Biochemist: The target is a DUF2934 domain-containing protein from Burkholderiaceae.

Target sequence: MTVMEAISGDPLTCFEDDSVEQAAILMNQSHVLRLAVLDRKTQRLTGVISVSDLGGIHTEPRHYEVTFFKKMSDHYGHSQHAEVMRITIVHGSKDEAIAAAMRQFERAKQVNNWSQLADGYDVTTIHHGEHGVVDEHEFTSEREARIKRRAYELWEQAGAPAGQDKEYWNRAAAEIDHQDQSEK

Starting binder: SSYFSAAFREAIDQHAGNLLKIAASLPNPNDEIRSLMARLKASSDPEEKFRILERLYDALERYARENQ

Here is the predicted structure of the unmutated complex.
Amino acid sequence: MTVMEAISGDPLTCFEDDSVEQAAILMNQSHVLRLAVLDRKTQRLTGVISVSDLGGIHTEPRHYEVTFFKKMSDHYGHSQHAEVMRITIVHGSKDEAIAAAMRQFERAKQVNNWSQLADGYDVTTIHHGEHGVVDEHEFTSEREARIKRRAYELWEQAGAPAGQDKEYWNRAAAEIDHQDQSEK
Amino acid sequence: SSYFSAAFREAIDQHAGNLLKIAASLPNPNDEIRSLMARLKASSDPEEKFRILERLYDALERYARENQ
Repeated sequence: MTVMEAISGDPLTCFEDDSVEQAAILMNQSHVLRLAVLDRKTQRLTGVISVSDLGGIHTEPRHYEVTFFKKMSDHYGHSQHAEVMRITIVHGSKDEAIAAAMRQFERAKQVNNWSQLADGYDVTTIHHGEHGVVDEHEFTSEREARIKRRAYELWEQAGAPAGQDKEYWNRAAAEIDHQDQSEK
Repeated sequence: SSYFSAAFREAIDQHAGNLLKIAASLPNPNDEIRSLMARLKASSDPEEKFRILERLYDALERYARENQ
């Protein structure tokens, strides 16, 4: 169990004279899309800033929750998932949120790759507003995650060309399957 | 059954405390802000708290604009 740092009772604060970058960092650390803005001298509420107000954001940010799990069998032979770790990320892209969660898992567990300690992950989009209900759920196996990571690497190496996602997936899948065969 | 992680629930609680402190410092909060504060204090449901926080941010933004 991680104990939140018990430093200072002061709430997280955002002031009018803080940089845009500082506000973005605070939003990410606080797991929110909005912050109250204060005047530093008077401490008066002067406004509210959102992620969309920060500029340079091309997609609507969402809260994502990534749950890493181990597969287990119950005594009837049915597959069950045991949670290893659950990470919340604020991001404009589901794929980027997953990548960030993988890095955070790897740092927290002190491993080079999340798949050393988990068999897969689920992604949940946390809907804000009228409902907190998940509007999308996705399961990804360790094999699929390896392929996705490798396909992204190949795509970047090729200069990030548009409209060729399937080709890079297929190439990555072939590499992963060849590696798995060679180990037998 | 909660869709929210323990870490996210903790962040909601921390942000609720922060926003309540800010709202309590307002010299003359309107009825909407007072109602949302009371609802936030009374809620134990993380999803409800999250929705109340969103509405309170909206109300605070309007308050700040009106009291420039």

Structural biologist: All structures and effects on binding here are a model's predictions, not measurements.

Biochemist: The first variant combines I22A and E54H. Binder I22 grazes target A36 and L45, while E54 forms a salt bridge with target R34. Do these changes weaken binding?

Structural biologist: Yes, it is predicted to be weaker, with no reliable pose. Histidine probably cannot replace the negative charge facing R34, though the smaller residue at 22 may contribute. The starting binder remains the working design.

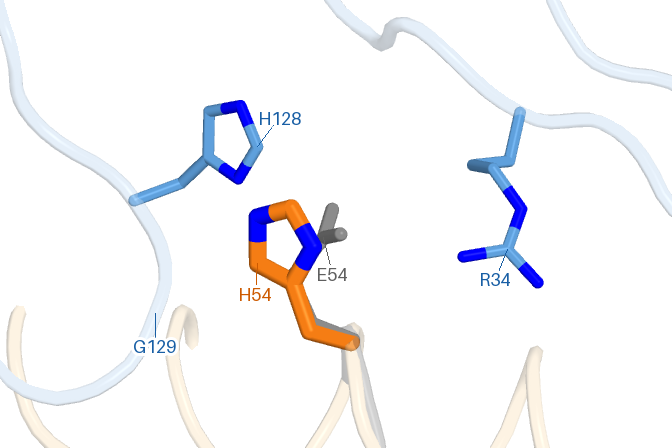
E54H near target R34, H128 and G129, overlaid on the earlier pose, with the old side chain gray, the new one orange and target residues blue. Here and below, any dashes link polar atoms that lie close in one sampled model; the discussion ignores those that don't recur across predictions.

Biochemist: Binder N18, in helix 1, hydrogen-bonds to the backbone of target L12. Does N18S improve the fit?

Structural biologist: Yes, predicted binding improves. S18 rests against L12, the pose shifts, and binder F8 loses contact with target H31. A shorter side chain may let the helix settle better against this loop. N18S joins the working design.

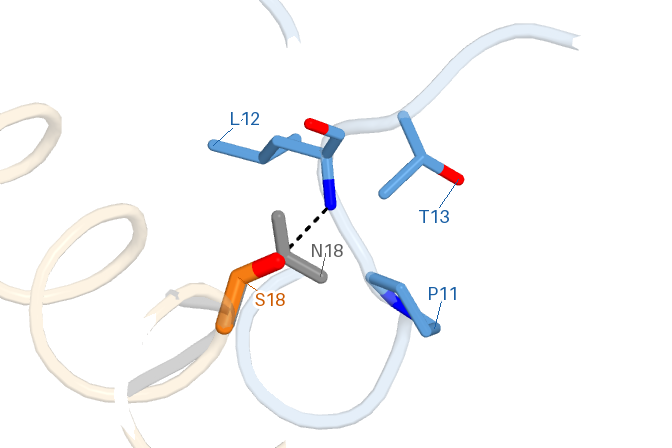
N18S near target P11, L12 and T13, with the old binder overlaid on the variant's pose.

Biochemist: Suppose we introduce E10D and Y57R. Binder E10 has no lasting contact. Y57, in helix 3, lies against target R34, L35 and V48 and hydrogen-bonds to R34's backbone. What happens?

Structural biologist: Predicted binding falls sharply, and the binder cannot be placed reliably. I suspect Y57R, which trades a ring suited to this partly hydrophobic patch for a positive charge beside R34. Neither change is kept.

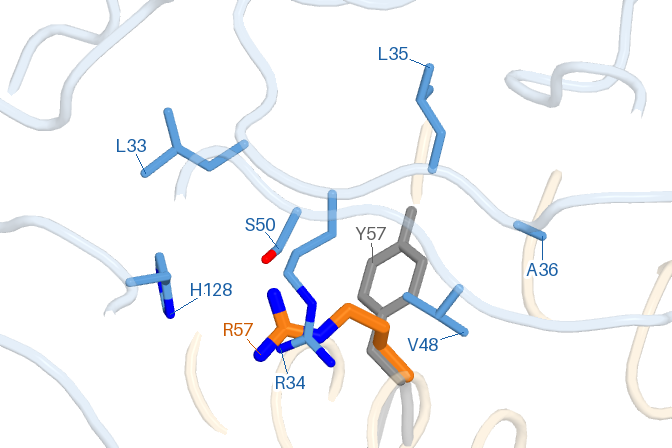
Y57R near target R34, L35 and V48, overlaid on the earlier pose.

Biochemist: Summarise the effect of A6P with K21R. Neither original residue, both in helix 1, touches the target consistently.

Structural biologist: Essentially unaltered binding is predicted. P6 brushes target Q104 and R21 forms a salt bridge with target D10. That bridge may be too exposed to water to add much. The working design stays as it is.

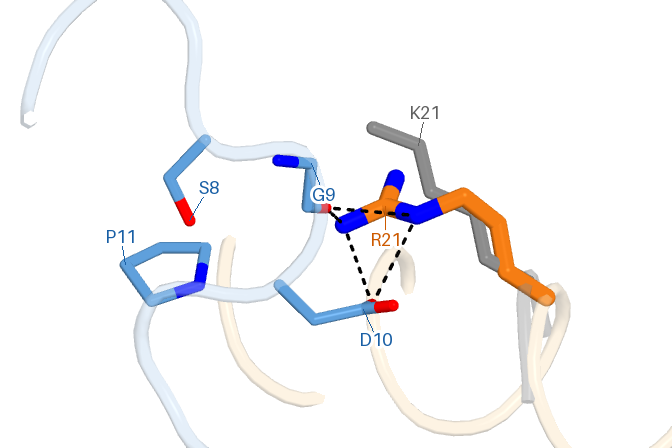
K21R near target S8, G9, D10 and P11.

Biochemist: Binder H15 sits against target L12 and V32, while P46, in helix 3, has no regular contact. Would H15N with P46A make a weaker binder?

Structural biologist: Not weaker; the model has it stronger. N15 keeps both contacts and A46 makes none, so the contacts don't explain the gain. Asparagine might fit more easily, or alanine might steady the helix. Both are carried forward.

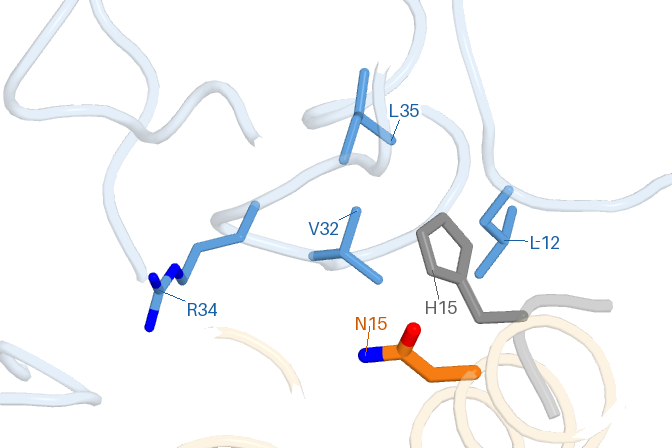
H15N near target L12, V32, R34 and L35.

Biochemist: Binder A11 rests on target H31. Does A11K improve complementarity?

Structural biologist: No, predicted binding worsens. K11 still touches H31, but a long, charged side chain may be awkward where helix 1 passes close to this loop. We keep alanine.

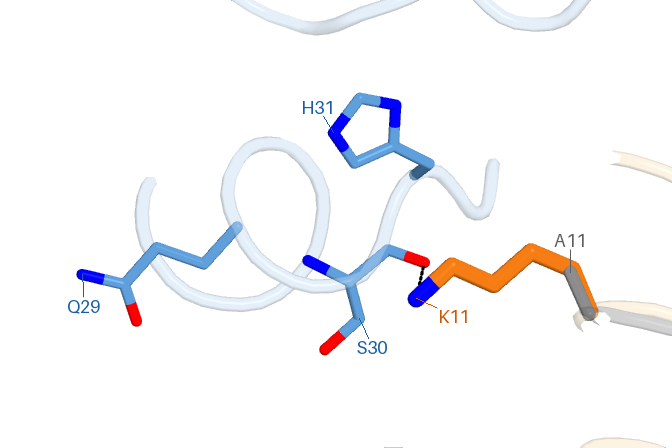
A11K near target Q29, S30 and H31, with the old binder overlaid on the variant's pose.

Biochemist: Binder A64, late in helix 3, nestles against target L45 and T46. What happens with A64K?

Structural biologist: Computed binding drops steeply, with no dependable pose. The helix probably lies too close to the target here to accommodate lysine. A64 stays.

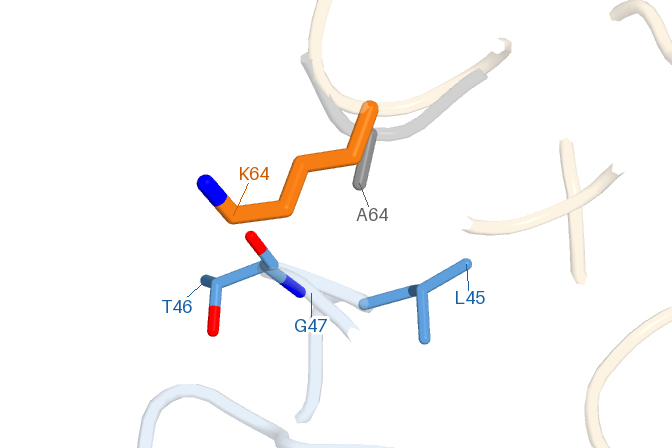
A64K near target L45, T46 and G47, overlaid on the earlier pose.

Biochemist: Binder Y3, in the opening loop, lightly touches target R86 and T88, and R51 has no persistent contact. Sum up Y3I with R51K.

Structural biologist: Reduced binding is predicted. I3 contacts target D135 instead, and K51 stays out of the interface. An aromatic ring may suit the target's strand better than isoleucine does, although the two changes aren't separated. Both are dropped.

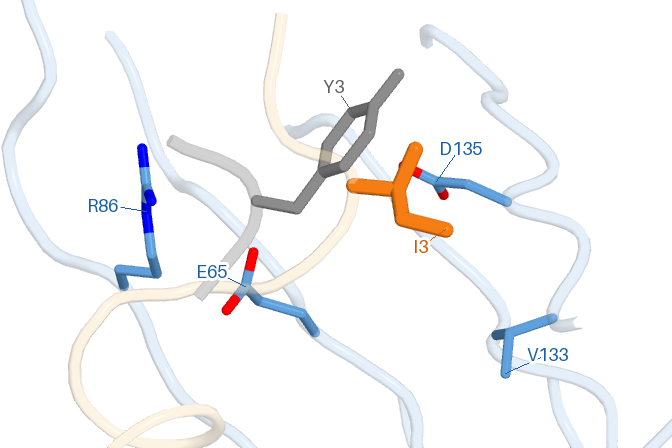
Y3I near target E65, R86, V133 and D135.

Biochemist: Binder Q14 skims target L12, and N15 lies against L12 and V32. Is Q14F with N15V a weaker binder?

Structural biologist: Yes, much weaker in the prediction, and its placement is uncertain. Phenylalanine may crowd the loop, or branched, nonpolar valine may suit position 15 less than the polar residues do. Neither is adopted.

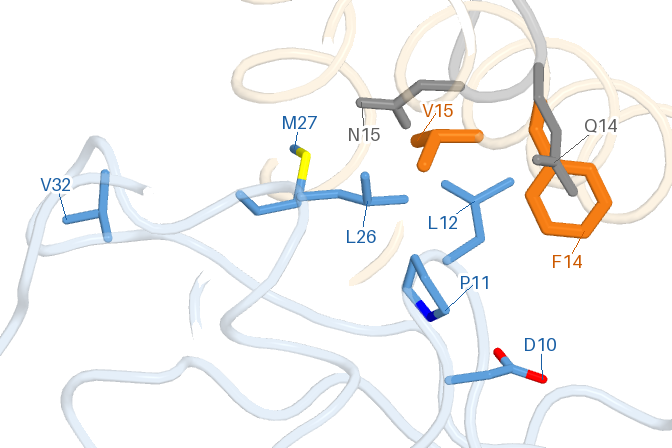
Q14F and N15V near target P11, L12, M27 and V32.

Biochemist: In the working design, E54 pairs with target R34 and hydrogen-bonds to the backbone of G129. Y57 still covers R34, L35 and V48, with its hydrogen bond. Does E54Q with Y57L improve the interface?

Structural biologist: No, predicted binding is far worse. Q54 makes only a hydrogen bond from its backbone to R34. L57 touches R34 and V48 but misses L35. Binder L19 gains contact with target L12, which apparently cannot offset losing both a charge and a ring. We keep E54 and Y57.

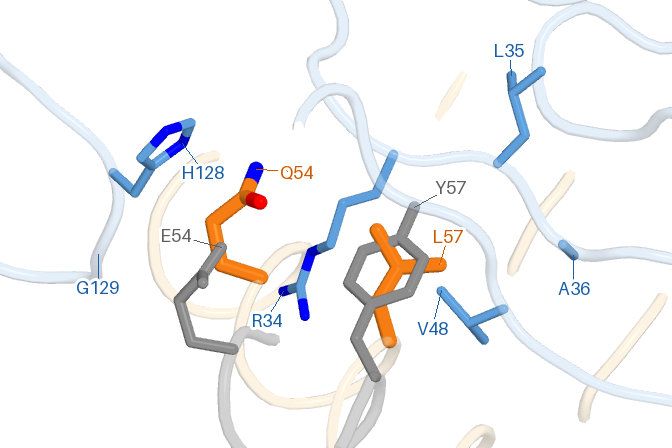
E54Q and Y57L near target R34, L35, V48 and G129.

Biochemist: Take the same Y57, and R51, which has no steady partner. What happens with R51K and Y57F?

Structural biologist: Predicted binding stays about where it is. K51 makes no lasting contact. F57 loses the hydrogen bond but keeps R34, L35 and V48, suggesting that the ring matters more than the hydroxyl. Binder N15 gains a hydrogen bond to target S30's backbone, while L19 and I22 settle against target L12 and A36. The working design is unchanged.

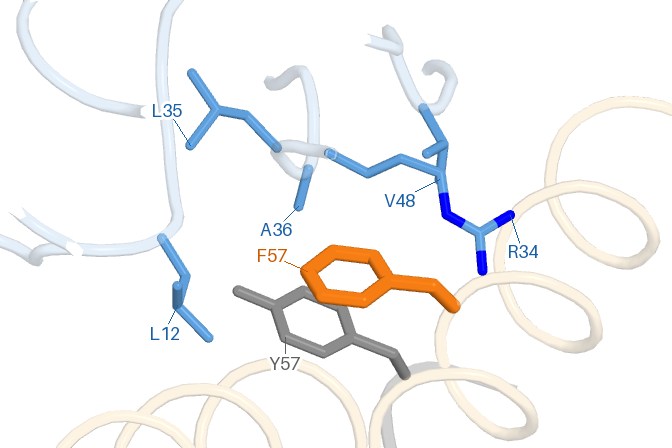
Y57F near target R34, L35, A36 and V48.

Biochemist: Binder E54 and E61 both form salt bridges with target R34. E54 also reaches G129, and E61 leans on V48. Summarise E54Q with E61Y.

Structural biologist: Greatly reduced binding is expected, and no convincing pose emerges. Two of the three acids around R34 are gone, leaving only binder D58. That is the likeliest cause, though tyrosine's bulk could add to it. Both glutamates stay.

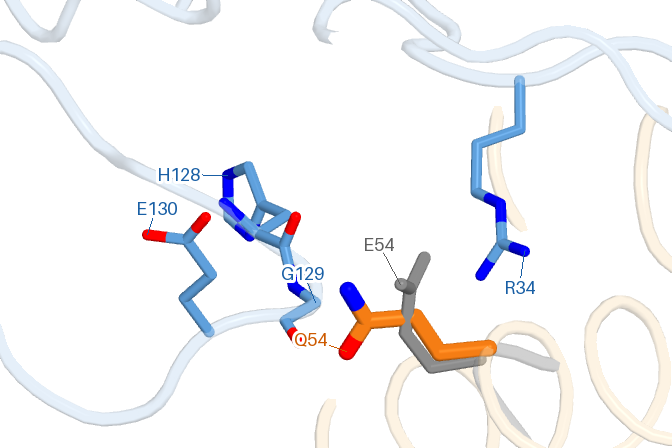
E54Q near target R34, H128, G129 and E130, overlaid on the earlier pose.

Biochemist: Binder F8 lies on target H63 and T88, and Y57 on R34, L35 and V48. Would F8Q with Y57V weaken binding?

Structural biologist: Yes, heavily, according to the model, which finds no trustworthy pose. Glutamine is polar and valine is short, so each probably gives up the broad packing of a ring. Their shares can't be separated, and neither is kept.

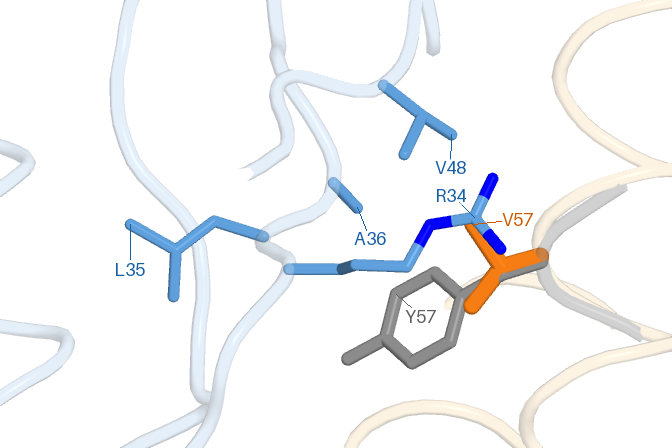
Y57V near target R34, L35, A36 and V48, overlaid on the earlier pose.

Biochemist: Binder S18 touches target L12, and A64 touches L45 and T46. Does S18M with A64W give a better fit?

Structural biologist: No, predicted binding is much poorer, without a settled pose. Both changes add bulk where the partners seem to sit close, and tryptophan at 64 may meet the same shortage of room as lysine. The small residues stay.

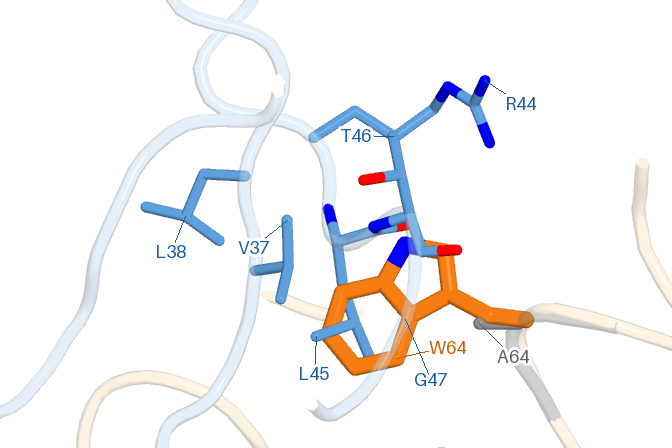
A64W near target R44, L45, T46 and G47, overlaid on the earlier pose.

Biochemist: Binder A11 contacts target H31, and Y57 has its usual partners, R34, L35 and V48. What happens with A11G and Y57F?

Structural biologist: Predicted binding rises markedly. G11 lightly touches target S30, H31 and V32, and F57 keeps the ring's contacts. Binder N15 leaves L12 and hydrogen-bonds to R34's backbone, while F50 gains target L33. Since Y57F with R51K makes little difference, glycine may be letting helix 1 sit closer, but it is never tested alone and the changes may cooperate. Both are kept.

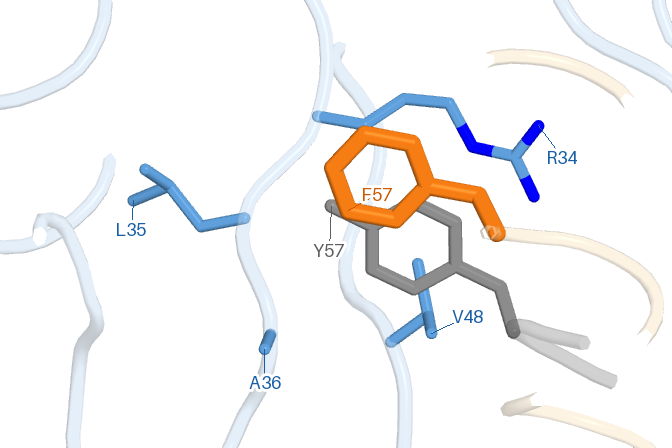
Y57F near target R34, L35, A36 and V48.

Biochemist: Which design is best overall?

Structural biologist: That last variant, carrying A11G, H15N, N18S, P46A and Y57F. It is predicted to bind far better than the start, with a confidently modelled interface.

Final binder: SSYFSAAFREGIDQNAGSLLKIAASLPNPNDEIRSLMARLKASSDAEEKFRILERLFDALERYARENQ

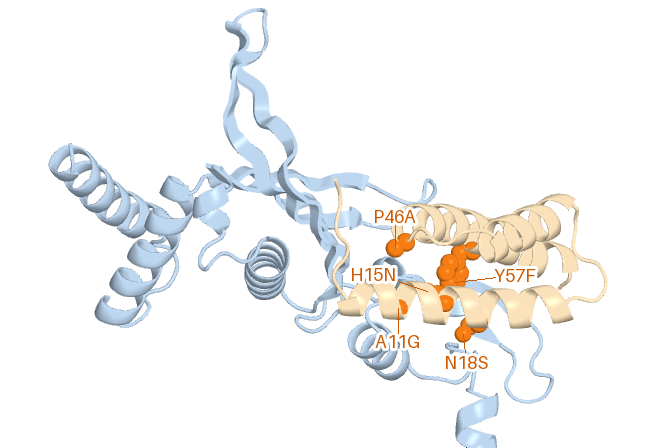
The final complex, with the target pale blue, the binder pale orange and side chains that differ from the start as orange spheres.

Biochemist: So what does this target want from a binder?

Structural biologist: The predictions favor acids around target R34, supplied by binder E54, D58 and E61, and an aromatic ring at 57 over R34, L35 and V48. Binder I22, L26, L60 and a small A64 surround target L45 with nonpolar side chains.

Along helix 1, they favor compact residues: glycine at 11 near target H31, asparagine at 15 by V32 and R34's backbone, and serine at 18 against P11 and L12. Binder Y3, F4 and F8 lay rings across the target strand from M85 to V90, and F50 covers L33 and H63.

They argue against lysine at 11, bulk at 64, nonaromatic residues at 57 and removing the acids facing R34. The last two lessons rest on paired changes, so they are less certain for any single residue.